The starting design was an 82-residue minibinder that laid two helices against an IS200/IS605 family transposase from the Terrabacteria group. All the structures and outcomes here were predicted by a model, and none came from an experiment.

The target sequence: MRRNFTQLYVHLVWATWDRLPLITPEIQEPIYNVIAYECEQMGCRLVAIGGIEDHVHVLAGFPPNLAISDLVKQIKGSSSHCTNHQIKPDAFFKWQGSYGAFTVNLQELEGVAAYIKNQAKHHRQNTQRPNWELASPSVASPNK

The starting binder: SEAEQSRENKAEVVELKGDVPQLERFLDRLGKRAARMKAEGWPGGAIRKTEGEFQTTLAIYEHALRKIAMLQADIRAIAARQ

Folding the sequences together gives this model.
């Protein structure tokens, strides 16, 4: 493999199945830990993770040889499996099948990271950025 | 395309049908837990929390069944147009 310089950042967003409020306080920290772990294992650098009860945002640096869809498939699969079998096996948990992905340049990185880390505040105060809440072509971001 | 949508709908139906038995098991366990708590004289607040978890799980179960029916109807409608 050639030695290359890359600065590839992607903002990912996806929702729980049918946007049901499945990410309870009990589940949130453990499921975020699984997502963070899987990002690192696949060679991504996790910059930020956040969300509320019905969706999650991830900002990550990507290696040039990893498909975005491969990362998303892995983190959704592992986190839902772990939630259903280890974190809260008595509660139903499932992700939606789609996701949103947006490129982030280096100058925007800190701002996008702050937006992601303050998700509960943004949704309480209606300061969410609608274009960054798109998780499906056919679904507008919820107003929360 | 309609062909891609039908394929996605079919895959989601298969996945949801796999989830239905898990939801039914959750409902059975939660119902039995609440009944045991009542028989053992647990505080009413704890019993109501378990009953709330049952009602939430029931709503999800009913929603999954409705989603399966809707997806199957969409699959049939696409097939009828071809």
């Amino acid at each position: 493999m050639r030695r290359n310089f890359t600065q590839l950042y992607v903002h990912l967003v996806w929702a729980t199945w049918d946007r049901l409020p499945l990410i309870t306080p009990e589940i949130q920290e453990p499921i975020y830990n699984v997502i963070a772990y899987e990002c690192e294992q696949m060679g991504c650098r996790l910059v930020a993770i956040g969300g509320i009860e019905d969706h999650v945002h991830v900002l990550a640096g990507f290696p040039p040889n990893l498909a975005i869809s491969d990362l998303v498939k892995q983190i959704k699969g592992s986190s839902s499996h772990c939630t259903n079998h280890q974190i809260k096996p008595d509660a139903f948990f499932k992700w939606q099948g789609s996701y949103g992905a947006f490129t982030v340049n280096l100058q925007e990185l800190e701002g996008v990271a702050a937006y992601i880390k303050n998700q509960a505040k943004h949704h309480r105060q209606n300061t969410q950025r609608p274009n960054w809440e798109l998780a499906s072509p056919s679904v507008a971001s919820p107003n929360k | 395309s309609e062909a891609e949508q039908s394929r996605e709908n079919k895959a989601e139906v298969v996945e949801l049908k796999g989830d239905v038995p898990q939801l039914e098991r959750f409902l059975d366990r939660l119902g039995k837990r609440a009944a045991r708590m009542k028989a053992e004289g647990w505080p009413g607040g704890a019993i109501r929390k378990t009953e709330g978890e049952f009602q939430t799980t029931l709503a999800i179960y009913e929603h999954a069944l409705r989603k399966i029916a809707m997806l199957q109807a969409d699959i049939r409608a696409i097939a009828a147009r071809q």

The binder sat mainly on two loops of the target. On one, target Trp17, Asp18 and Leu20 met the binder's Glu12 and Leu16 from the first helix and Ile60, His63 and Lys67 from the second. On the other, target Phe92 was surrounded by binder Asp19, Leu23, Phe26 and Ile60. Salt bridges flanked that ring, joining binder Glu15 and Asp19 to target Lys94, and binder Arg29 and Arg33 to target Asp90. Each mutant was made from the best binder so far, which I'll call the reference, and compared with it.

The first mutation was D19N, in the first helix, where Asp19 had rested against target Phe92 and paired with target Lys94. The mutant underperformed in silico and could not be placed reliably on the target. Asparagine keeps the shape of aspartate without its charge, so the attraction to the lysine probably mattered.

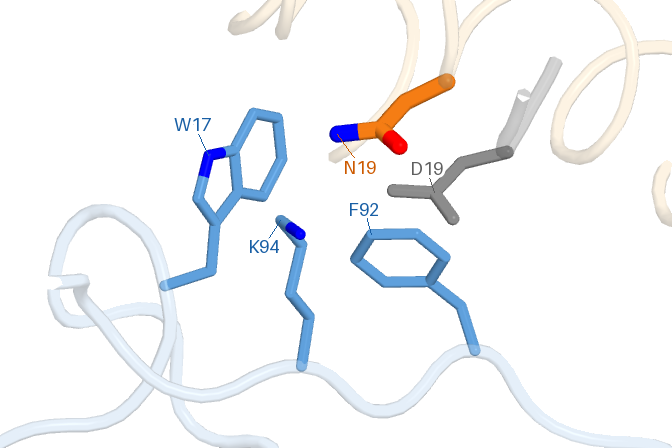
D19N is shown near target Trp17, Phe92 and Lys94, with the old side chain gray, the new one orange and target residues blue. The close-ups each come from a single predicted structure, whose polar contacts are dashed; only those that persist from model to model count as bonds in the text.

On the second helix, I60T replaced an isoleucine that had leaned on target Leu20 and Phe92. Predicted binding was weaker, and no dependable pose emerged. Threonine is smaller and carries a hydroxyl, likely a poor match for such greasy neighbours.

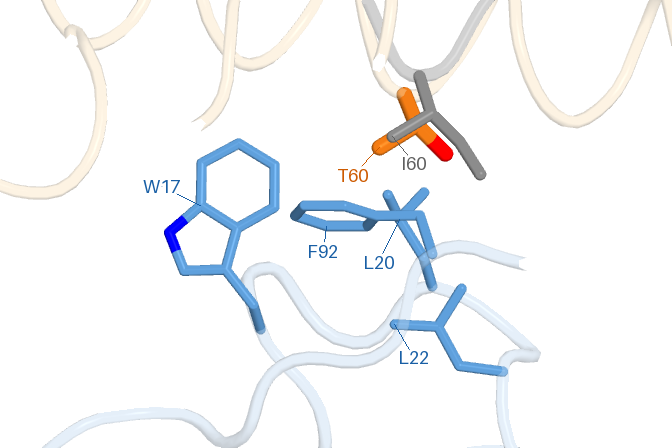
I60T is shown with target Trp17, Leu20, Leu22 and Phe92.

R29Y exchanged a first-helix arginine that had formed a salt bridge with target Asp90. This mutant underperformed the reference in silico. Its placement was uncertain, but a neutral ring cannot supply an ion pair, which may account for the result.

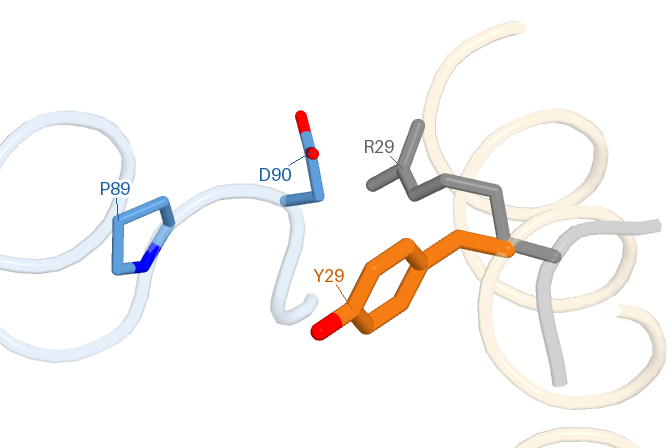
R29Y appears beside target Pro89 and Asp90.

E15Y and F26Y came together. Glu15 had paired with target Lys94, while Phe26 had lain along the target loop from Pro89 to Phe92. The pair weakened predicted binding and left the pose unresolved. Either the lost charge or the added hydroxyl at position 26 could have contributed, as could the bulk of a ring at 15.

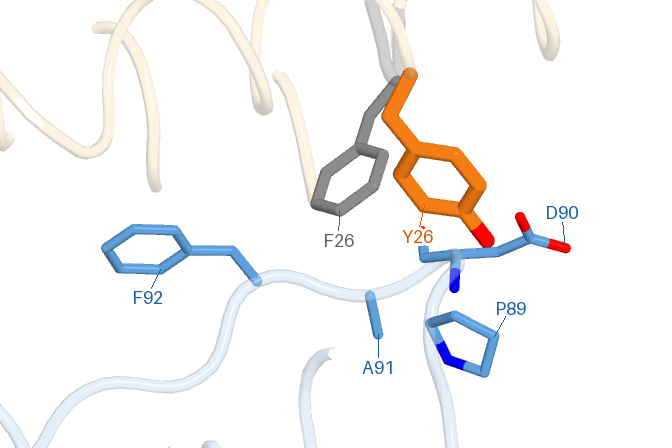
F26Y is overlaid on the reference pose, with target Pro89, Asp90, Ala91 and Phe92.

A64Y enlarged a second-helix alanine that had only grazed target Trp17. In silico, the mutant underperformed, with no trustworthy arrangement to inspect. There may simply have been too little room beside the tryptophan for another ring.

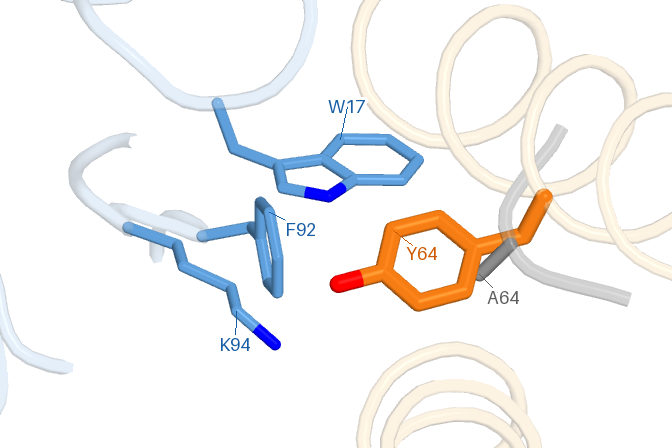
A64Y is drawn with target Trp17, Phe92 and Lys94.

R33H altered the other first-helix arginine paired with target Asp90. Predicted binding was about the same, and the starting design remained the reference. His33 made no lasting contact, and binder Glu15 stopped packing against target Lys94. The salt bridge from position 33 therefore seemed dispensable here, perhaps because binder Arg29 served the same aspartate.

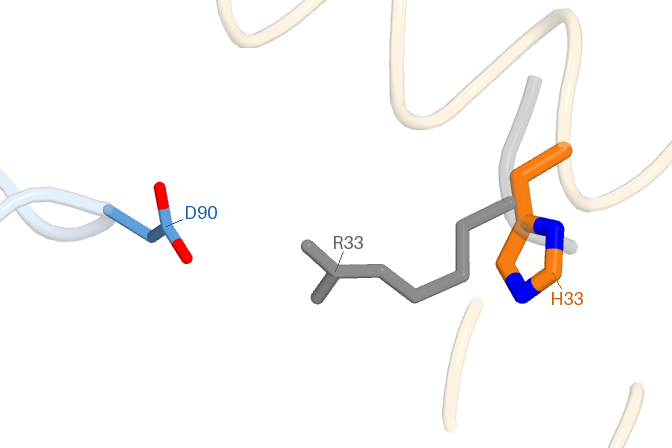
R33H is shown with target Asp90.

The next mutant combined D19E and R29W. Asp19 had touched target Phe92 and Lys94, and Arg29 had bridged to target Asp90. It underperformed in silico, and its binding mode was unclear. Losing the arginine's charge would fit what happened with R29Y, though the longer acid at 19 might also have fitted badly.

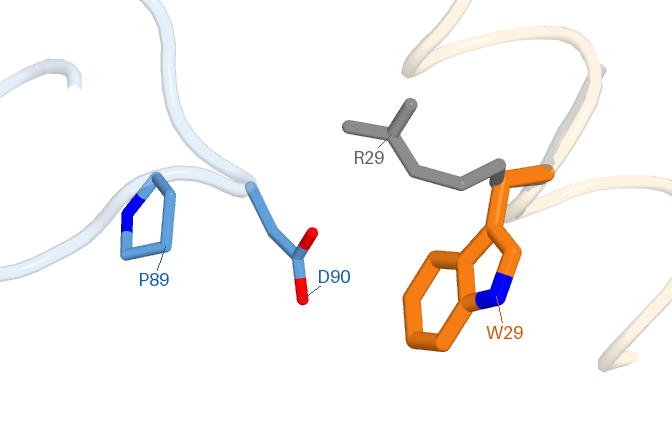
R29W is overlaid on the reference pose, near target Pro89 and Asp90.

H63K and A64T changed neighbours on the second helix. His63 had nestled among target Trp17, Asp18 and Leu20, hydrogen bonding to the aspartate, while Ala64 had brushed the tryptophan. Predicted binding came out weaker, without a settled pose. A flexible lysine may be a poor substitute for a compact ring, but the branched threonine could also have crowded the site.

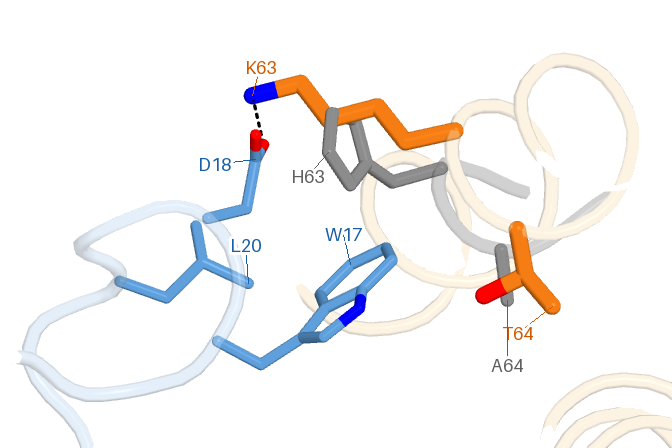
H63K and A64T appear with target Trp17, Asp18 and Leu20.

L23K and H63N changed one residue on each helix: the leucine against target Phe92, and that same histidine among target Trp17, Asp18 and Leu20. The combination underperformed in silico and gave no reliable contacts. Putting a charge against the phenylalanine and removing the histidine ring were both plausible costs, and this mutant could not separate them.

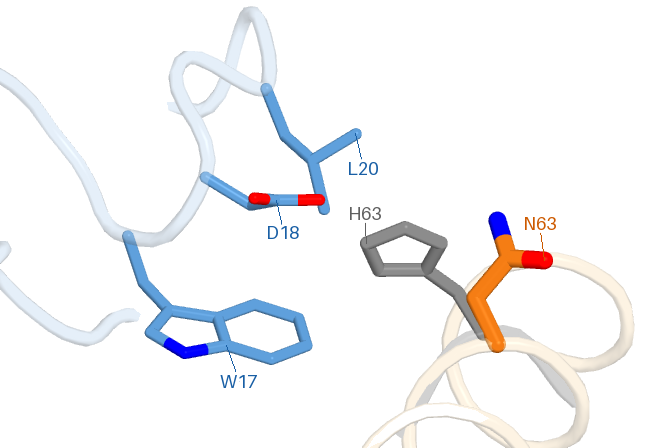
H63N is overlaid on the reference pose, with target Trp17, Asp18 and Leu20.

L16I swapped the first-helix leucine lying against target Trp17 for its isomer. Predicted binding was stronger, and this mutant became the reference. Ile16 still rested on the tryptophan, and binder Lys67 now packed against target Asp18. Moving the branch closer to the backbone may have let the helices seat more snugly on this loop, although the contacts explained little of the gain.

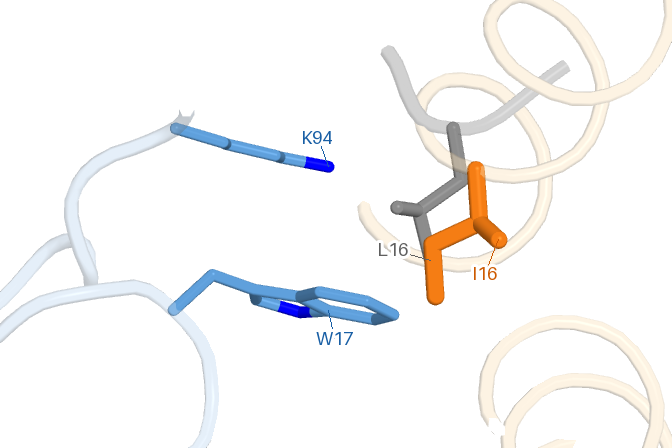
L16I is shown with target Trp17 and Lys94.

I16L and I60L then put leucines at two hydrophobic positions. Ile16 had touched target Trp17, and in this reference Ile60 had reached target Leu20, Leu22 and Phe92. The mutant underperformed by a wide margin in silico, and its pose was uncertain. Undoing the previous gain presumably cost something, and the size of the drop suggested that shape might matter at 60 as well.

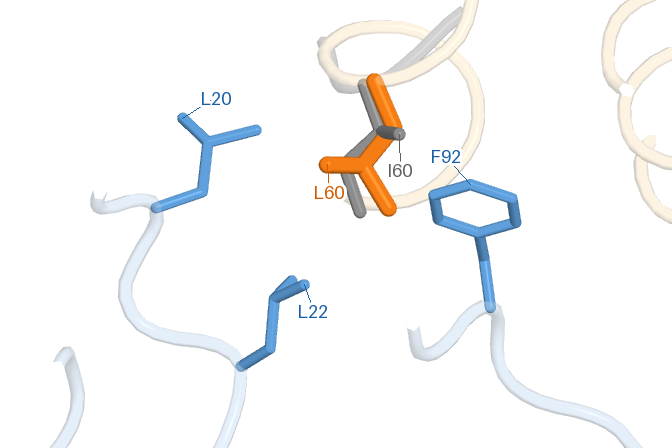
I60L is drawn among target Leu20, Leu22 and Phe92.

R33K was paired with T57Q. Arg33 had bridged to target Asp90, whereas Thr57, on the second helix, had had no regular partner. This mutant outperformed the reference in silico, and both mutations were carried forward. Lys33 made no persistent contact, but Gln57 lay against target Ala91 and hydrogen bonded to the backbone of target Phe92. The longer reach of glutamine was the likelier explanation, though it was never tested alone.

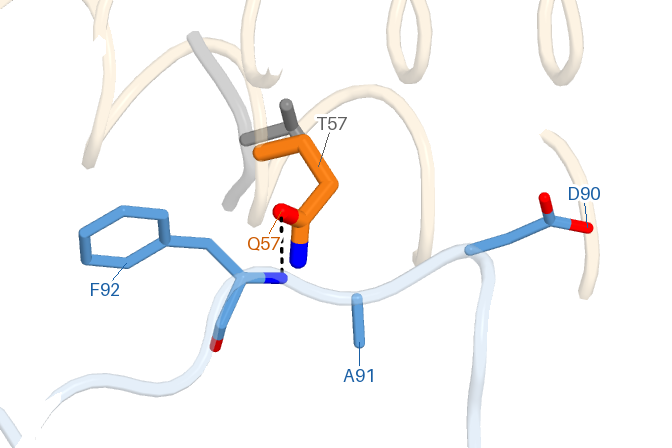
T57Q appears with target Asp90, Ala91 and Phe92.

K67A trimmed the second-helix lysine that had packed against target Asp18 and formed a salt bridge with it. Predicted binding was far weaker, and the binder had no well-defined position. Alanine offers neither the reach nor the charge, so the lysine probably anchored this end of the interface.

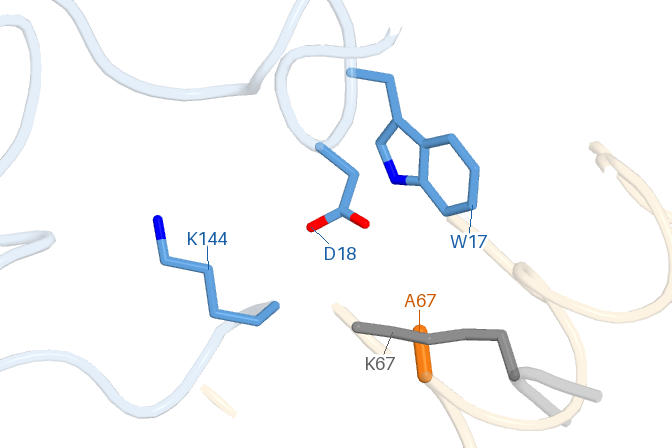
K67A is shown with target Trp17, Asp18 and Lys144.

L23S and L30H replaced two first-helix leucines, the former against target Phe92 and the latter just skimming target Asp90. In silico, the mutant underperformed badly and yielded no credible pose. As with L23K, a loss of hydrophobic cover for the phenylalanine was a reasonable suspect, but in both cases a second mutation clouded the reading.

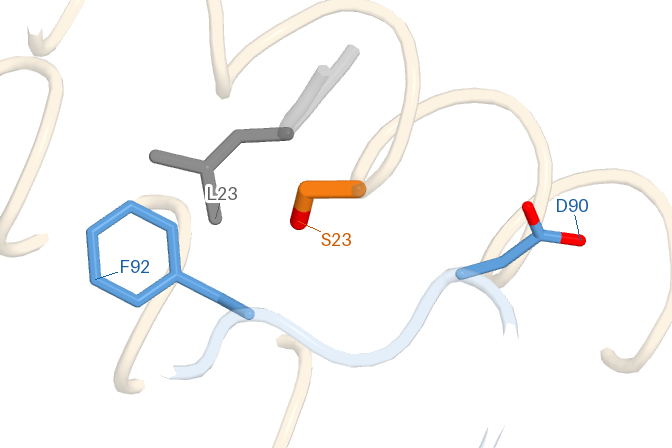
L23S is drawn near target Asp90 and Phe92.

E15K reversed the charge of the first-helix glutamate paired with target Lys94. Predicted binding hardly changed, so the reference stayed. Lys15 made only glancing contact with that lysine, while binder Glu12 gained a hydrogen bond to target Trp17. That bond may have compensated, or binder Asp19 may have been partner enough for the target's charge.

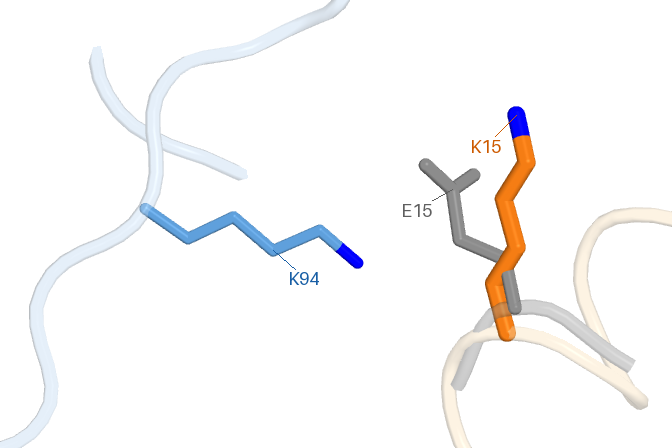
E15K appears beside target Lys94.

F26N and K33R both lay on the first helix. Phe26 had covered target Pro89 through Phe92, and Lys33 had lacked a stable partner. The mutant outperformed the reference in silico and took its place. Asn26 packed against target Asp90 and hydrogen bonded to its backbone, and Arg33 recovered its salt bridge there. Binder Gln22 gained a hydrogen bond to target Asn84 and contact with target Phe92, and binder Leu30 settled onto target Asp90, although binder Ile60 lost touch with target Leu20. A smaller polar residue may have let the helix draw closer to the loop, but the credit could not be divided between the mutations.

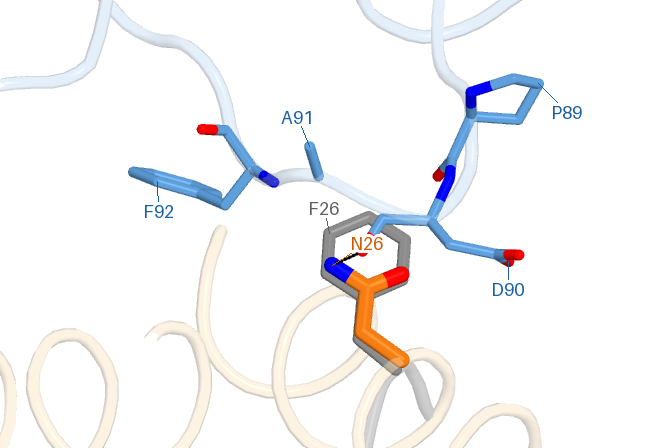
F26N is shown with target Pro89, Asp90, Ala91 and Phe92.

A3E added a charge near the start of the first helix, where alanine had made no consistent contact. The mutant performed about as well as the reference in silico and was not kept. Glu3 found no partner either, presumably because it lay too far from the target.

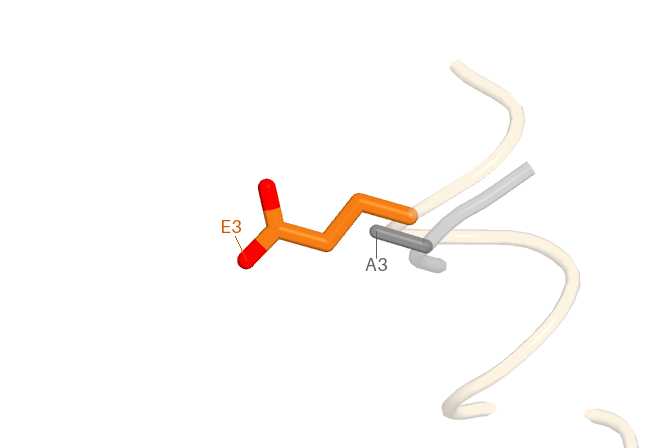
A3E is shown with no target residue close enough to be drawn.

L30A and R33E changed two residues facing target Asp90, the leucine packed against it and the arginine paired with it. Predicted binding became much weaker. Neither new residue held on to the target, and binder Asn26 and Arg29 also lost their grip on the aspartate. Less packing and an acid facing an acid may together have loosened this whole stretch.

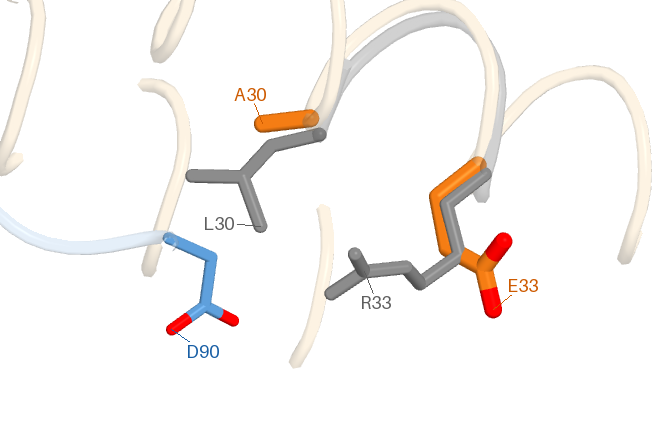
L30A and R33E appear with target Asp90.

E12Q came with L30R, both on the first helix. Glu12 had sat close to the like charge of target Asp18, and Leu30 had rested on target Asp90. The mutant underperformed heavily in silico. Gln12 made no sustained contact. Arg30 engaged the target's Asp90 through packing, a salt bridge and a backbone hydrogen bond, but it also approached the positive target Lys88, and binder Asn26 lost its own backbone bond. Repulsion and that displaced bond may have outweighed the new contacts, though the change at 12 could also have contributed.

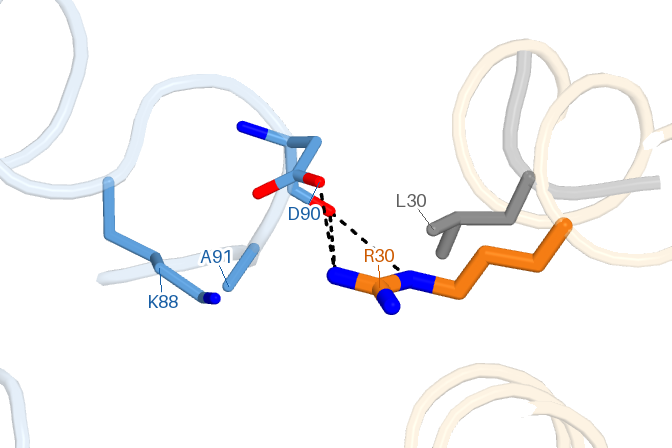
L30R is drawn with target Lys88, Asp90 and Ala91.

The best design overall was thus the one produced by F26N and K33R, and it far outperformed the start in silico. With position 33 back at arginine, it differed from the start by L16I, F26N and T57Q.

The final binder: SEAEQSRENKAEVVEIKGDVPQLERNLDRLGKRAARMKAEGWPGGAIRKTEGEFQTQLAIYEHALRKIAMLQADIRAIAARQ

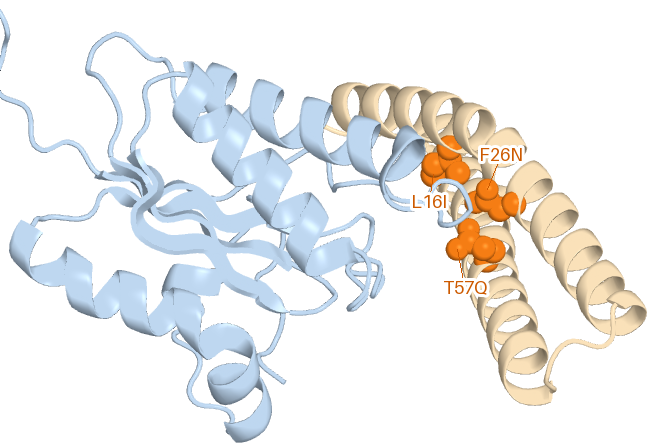
The final complex is shown with the target pale blue, the binder pale orange and the side chains that differ from the start as orange spheres.

So what did this target want from a binder? The predictions favored well-fitted hydrophobic side chains around its Trp17 and Phe92. The binder's Ile16, His63 and small Ala64 met the tryptophan, with isoleucine preferred to leucine at 16, while its Leu23 and Ile60 met the phenylalanine. The better designs also offered polar amides to the target's loop backbone, through binder Asn26 and Gln57, although each arrived with another mutation. Binder Gln22 added a hydrogen bond to target Asn84.

Around that core, the predictions favored complementary charges: binder Lys67 for target Asp18, binder Asp19 for target Lys94, and binder Arg29 for target Asp90, supported by binder Leu30 and Arg33. Binder Lys49 and Glu53 also paired with target Glu26 and Lys88, respectively, but were never varied. Binder positions 3 and 15 accepted a change of charge, and 33 accepted histidine.

The predictions argued against removing the charges at binder positions 19, 29 or 67, putting a small polar residue at 60, or adding a large ring at 64. Less certainly, since the evidence came from paired mutations, they also argued against polar residues at 23, replacements for Leu30 or His63, and an acid at 33 facing the target's Asp90.